Changing a nanobody against a stress-response A/B barrel protein

The target was a stress-response A/B barrel domain-containing protein from the Terrabacteria group, possibly just one domain of it.

Target sequence: MADARVLRVLLSSRRAGAPTGKQSVVLQHVVLFAFPADLSGEDAAEMRRQITAWPEEIGGITTLRFGSDITGERTRGHQYLLHMEFDDVDALHRYQKHPVHQRFLQWVLERECVPLAFDYQLDDSTVIPVR

Starting nanobody, numbered sequentially along the chain: QVQLQESGGGLVQPGGSLRLSCAASGRIFGTYLASWFRQAPGKEREFVAVAVSEGGPTFYADSVQGRFTVSRDDAKNTVYLQMNSLKPEDTAVYYCAIRALTPSGYYYTYWGQGTQVTVSA

Predicted structure:
């Protein structure tokens, strides 16, 4: 018997058009960091400490993930990944302009890091069901 | 390969000004960071300023904020550091740095050989 829950999910994904009002469009903000060399233990801990504090210091972050590359394959010199979710682009821009984030941005730039960002929205064209 | 050549250093009295230039030769791919660092005798090299893009955001070490201005002219492949209200503590060798993509797709930092700035009465 086909699960009615599965059918309901498939039907709701058809509303990829412009939503009315405050419908959630979950913005994905992914950043890769390319430092010239692996950070020292002290610097790596400081980077993690700053990021860990953001949910209490900066509003609008709905998901926050931060990790290190573990395979070393095809990284092109990127060692760290930040993955954040926001309700919309306005929330992302408020985060980007926030003094706490600007201090972090300076901290990585002083260490010659080049951040590479990629932003996309979750909708029925980007969410692929997996059973 | 990118090669960097700094110029404009010298001896100046406290309160004076200097403008450093950094001429880049070679091909620079895509977006790149242009930075200035300095190293005083017996100290580690320290960050001074960064220009993220031409006309874009700039950031400065606290010790130089409000006195130094970094800029870049991408058409001339040149990076500048305007240094005003110079203090004896600004005495150092100043290095230009560009962090950019190589043909292999990796970011690499290119450094100049440095230019001496001496601030003394």

Every structure and outcome here reflects a computer model's view of the interface, not a laboratory measurement.

The first round compared L33F with Y107I against the starting design, the initial reference. Predicted binding was far worse. Binder L33 in CDR1 had rested on target L109 and V114, and Y107 in CDR3 on V114. The variant could not be placed reliably, and neither change could be blamed alone.

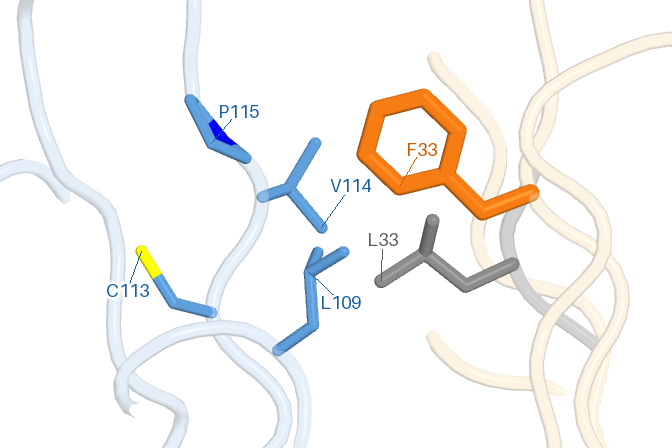
L33F near target L109, C113, V114 and P115, with the old side chain gray, the new one orange and target residues blue. Each close-up shows one of several predicted models, with close polar atoms joined by dashes; the text follows the consensus of the predictions, so the two can differ.

T109I, in CDR3, gave a far worse predicted binder. The threonine had hydrogen-bonded to target E112, and the variant had no dependable placement. Isoleucine lacks the hydroxyl, which probably mattered in this arrangement.

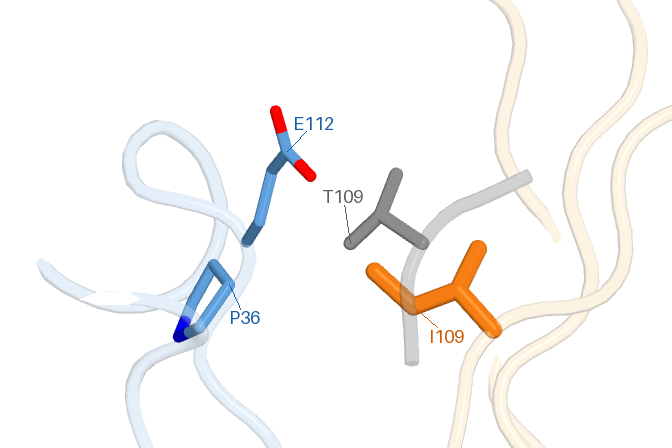
T109I near target P36 and E112.

For V52D in CDR2, predicted affinity fell. Valine had grazed target L109, while aspartate lay against it. Contacts also appeared with target E112, R76 and H78, but the cost of putting a charge beside leucine may have outweighed them.

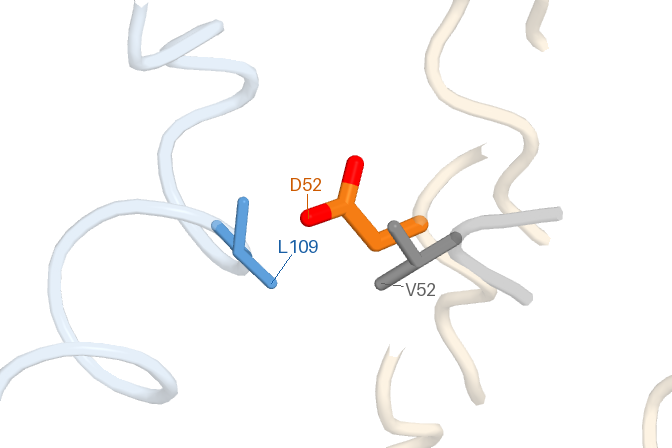
V52D beside target L109.

The next round paired G55F in CDR2 with T102I in CDR3, and predicted binding was better. Neither position touched the target consistently before or after, so the contacts did not explain the gain. Both changes entered the reference.

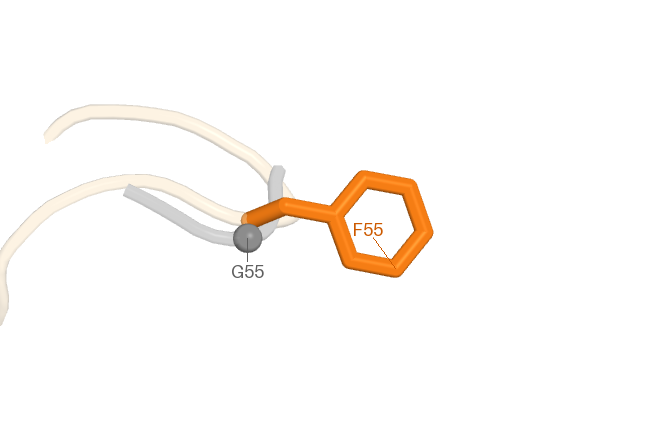
G55F, with no target residue close enough to draw.

R99W, Y106F and T109I, all in CDR3, made a far worse predicted binder. Binder R99 had hydrogen-bonded to the backbone of target A34 and E112 and lain against P36, E112 and V114. Binder Y106 had touched target R76 and G77. No reliable complex emerged, though T109I alone had already had that effect.

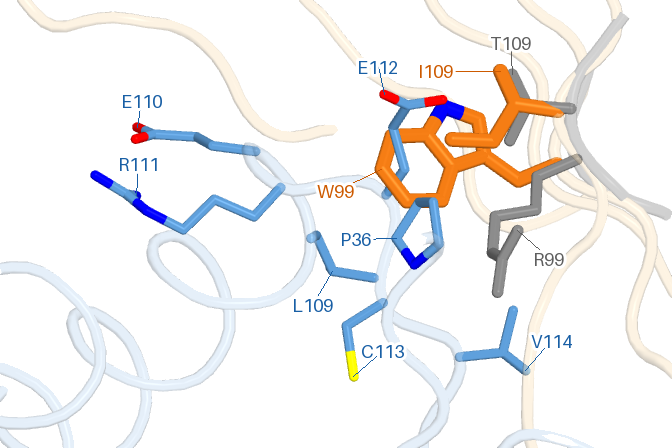
R99W and T109I laid onto the earlier pose, near target P36 and L109 through V114.

For R99K alone, predicted affinity fell sharply, and the binder's position became uncertain. Lysine kept the positive charge, so charge was apparently not enough. Arginine's longer reach and broad, hydrogen-bonding tip probably suited the target backbone better.

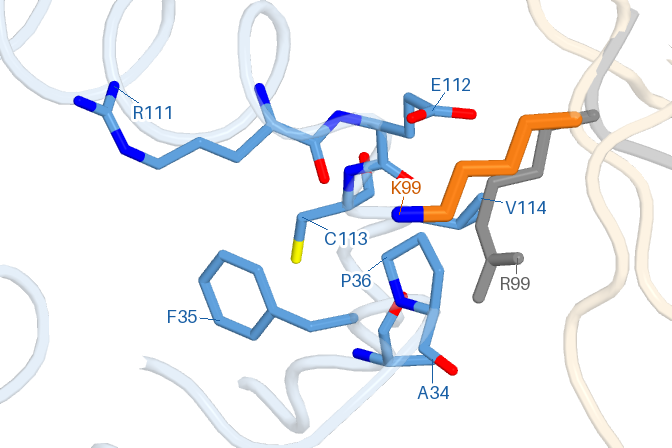
R99K laid onto the earlier pose, near target A34 through P36 and R111 through V114.

L33V with R99K was also judged far worse in predicted binding. Again the complex could not be modelled with confidence. Shortening the leucine beside target L109 and V114 did not offset the loss of arginine.

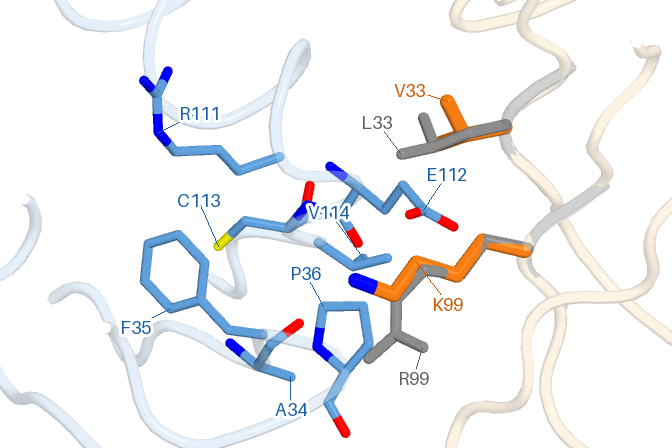
R99K and L33V laid onto the earlier pose, near target A34 through P36 and R111 through V114.

Y107L gave a far worse predicted binder. The tyrosine had leaned on target V114, and with leucine no convincing placement remained. A greasy side chain alone seemed insufficient, suggesting a role for the ring or its hydroxyl.

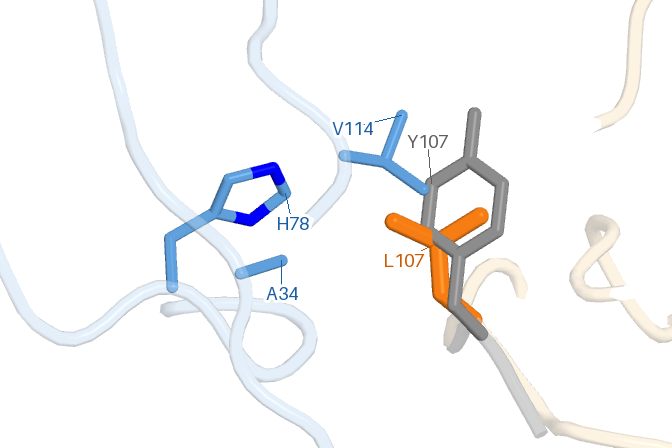
Y107L near target A34, H78 and V114.

For L33G with Y106F, predicted affinity fell. Binder F106 kept the contacts with target R76 and G77, but G33 gave up those with L109 and V114. Binder Y32 moved against target V114 and P115, apparently without making up the difference. The two changes' shares could not be separated.

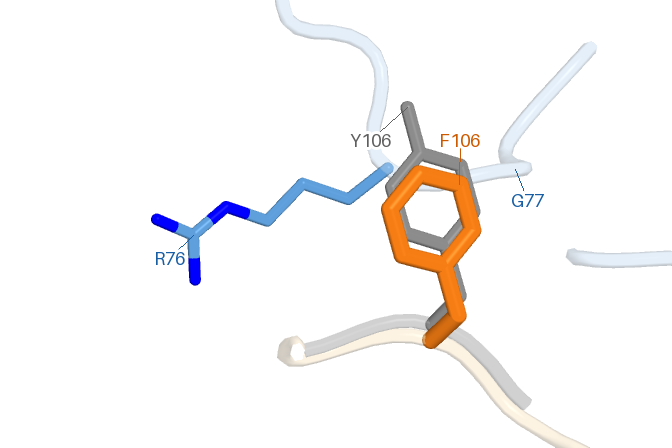
Y106F beside target R76 and G77.

P57M, in CDR2, was compared next, and its predicted binding was better. Proline had made no lasting contact, whereas methionine reached L105 on a target helix. A long, flexible, nonpolar side chain plausibly suited that exposed leucine. Binder L33 also gained contact with target E112, and V52 with target L109. M57 joined the reference.

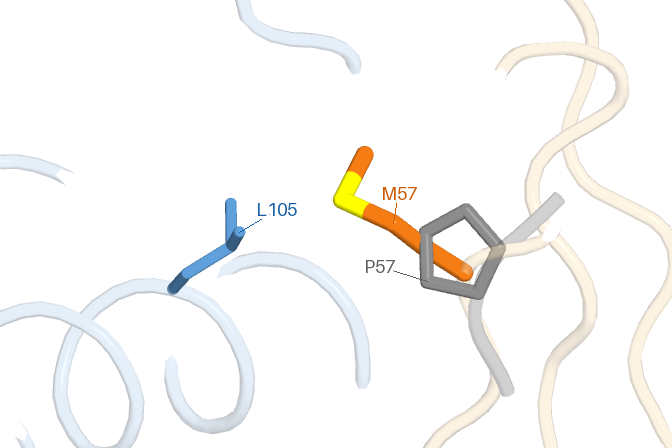
P57M beside target L105.

G105R with Y108E, both in CDR3, gave a far worse predicted binder. Glycine had only brushed target R76, and arginine put a second positive charge close to it. Binder Y106 lost touch with target G77, while position 108 stayed free of steady contacts. Repulsion was a likely contributor, though it was not tested alone.

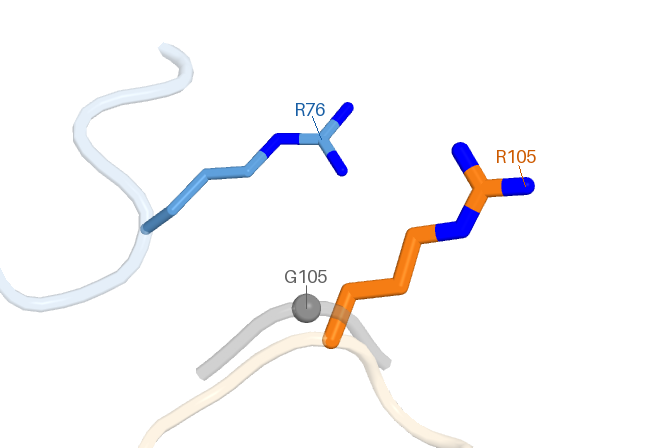
G105R beside target R76.

For S104G, Y107L and T109I together, predicted affinity dropped steeply. In the reference, binder S104 made a backbone hydrogen bond to target R76, Y107 touched V114, and T109 now only skimmed P36 and E112. The variant had no trustworthy placement. Since two of these changes had each done this before, little could be learned about S104G.

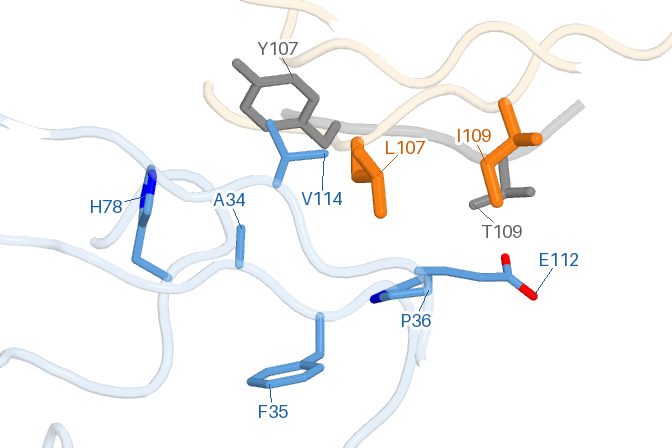
Y107L and T109I near target A34 through P36, H78, E112 and V114.

L33S with T109I was judged about equivalent in predicted binding, and the reference stayed. The binder shifted. Its S33 gave up leucine's contacts with target L109, E112 and V114, while its I109 settled on V114. Binder Y32 reached target P115, and F55 reached H93 and Q96. In exchange, binder V52 left target L109, and R99 left A34 and P36. The smaller residue at 33 may have allowed an arrangement that gave isoleucine a nonpolar partner.

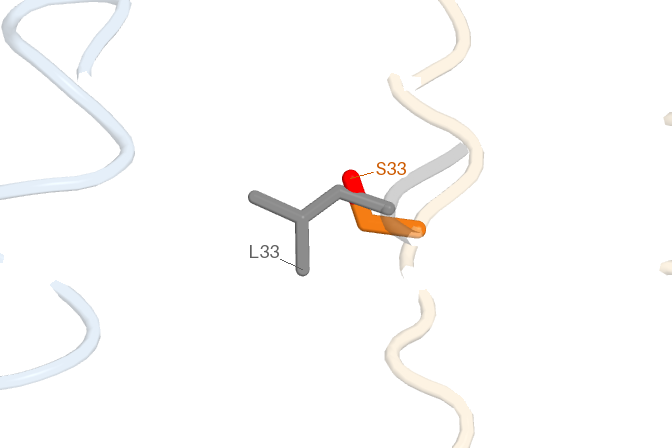
L33S, with the old binder laid onto the new pose and no target residue close enough to draw.

Y107I alone gave a far worse predicted binder. Tyrosine's contact with target V114 gave way to an uncertain placement. Like leucine, isoleucine apparently could not stand in for the flat aromatic side chain.

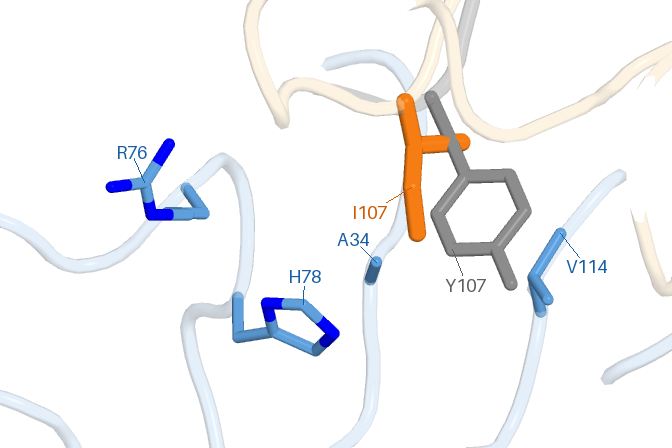
Y107I near target A34, R76, H78 and V114.

For Y107L, now on the reference containing M57, predicted affinity again fell sharply. Without tyrosine against target V114, no reliable complex formed in the model, so the CDR2 gain had not relaxed this preference.

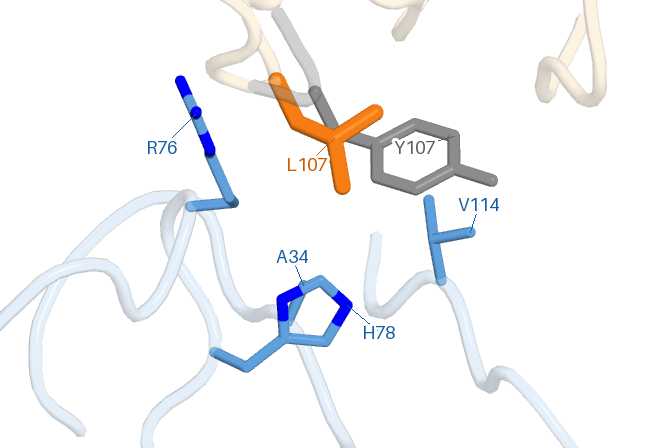
Y107L near target A34, R76, H78 and V114.

F59Y with G105T was judged far worse in predicted binding, and the variant could not be positioned reliably. Binder F59 in CDR2 had covered target L105, Q106 and L109, while G105 sat just within reach of R76. A hydroxyl may have been unwelcome by the leucines, or threonine may have crowded or stiffened CDR3. This round could not distinguish the two.

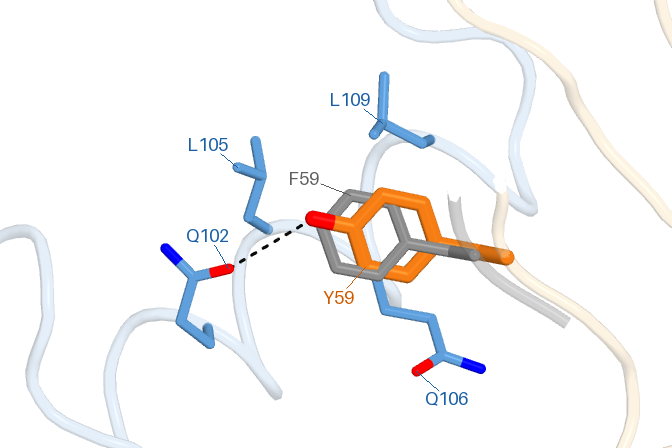
F59Y near target Q102, L105, Q106 and L109.

L33S, Y108E and T109I together gave a better predicted binder, which became the reference. The binder shifted much as it had with L33S and T109I. Its S33 lost contact, I109 met target V114, Y32 met P115, and F55 met H93 and Q96. Binder V52 and F59 left target L109, and R99 lost its bond to A34. Only Y108E separated this variant from the equivalent pair, so it tipped the balance in this setting. Position 108 made no steady contact, leaving the reason unexplained.

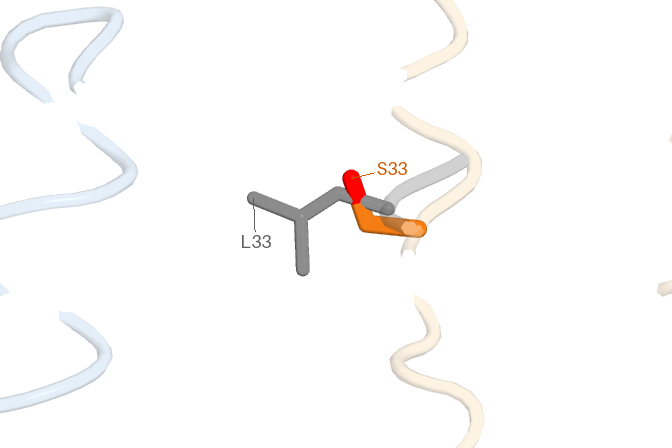
L33S, with the old binder laid onto the new pose and no target residue near enough to draw.

That design, carrying L33S, G55F, P57M, T102I, Y108E and T109I, was the best overall. It was predicted to bind far better than the start, with moderate confidence in its interface.

Final sequence: QVQLQESGGGLVQPGGSLRLSCAASGRIFGTYSASWFRQAPGKEREFVAVAVSEFGMTFYADSVQGRFTVSRDDAKNTVYLQMNSLKPEDTAVYYCAIRALIPSGYYEIYWGQGTQVTVSA

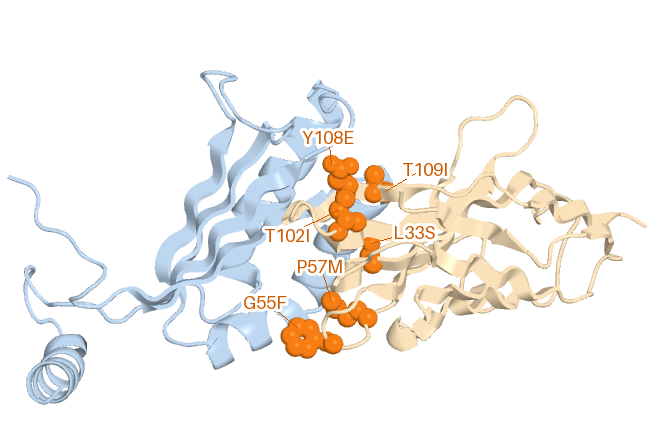
The final complex, with the target pale blue, the binder pale orange and side chains that differ from the start as orange spheres.

Along the target's helices, the predictions favored large nonpolar side chains in CDR2. In the final model, binder F55 lay on target H93, Q96 and K97, M57 on Q102, and F59 on Q102, L105 and Q106. Binder V50 covered target L109, F47 touched E110, and the Y60 backbone hydrogen-bonded to Q106.

On the neighbouring loop and strand, they favored arginine at binder 99, which ended up hydrogen-bonded to the backbone of target L109 and C113. Target E112 formed a salt bridge with framework R45 and was flanked by F37 and W111. Binder I109 and Y32 covered target V114 and P115, and Y106 hydrogen-bonded to target R76. Tyrosine was preferred at binder 107, although it was not among the final contacts.

The predictions argued against lysine at binder 99, leucine or isoleucine at 107, aspartate at 52 and, less certainly, positive charge beside target R76. They accepted isoleucine at binder 109 only alongside serine at 33, and favored that pair once glutamate was added at 108.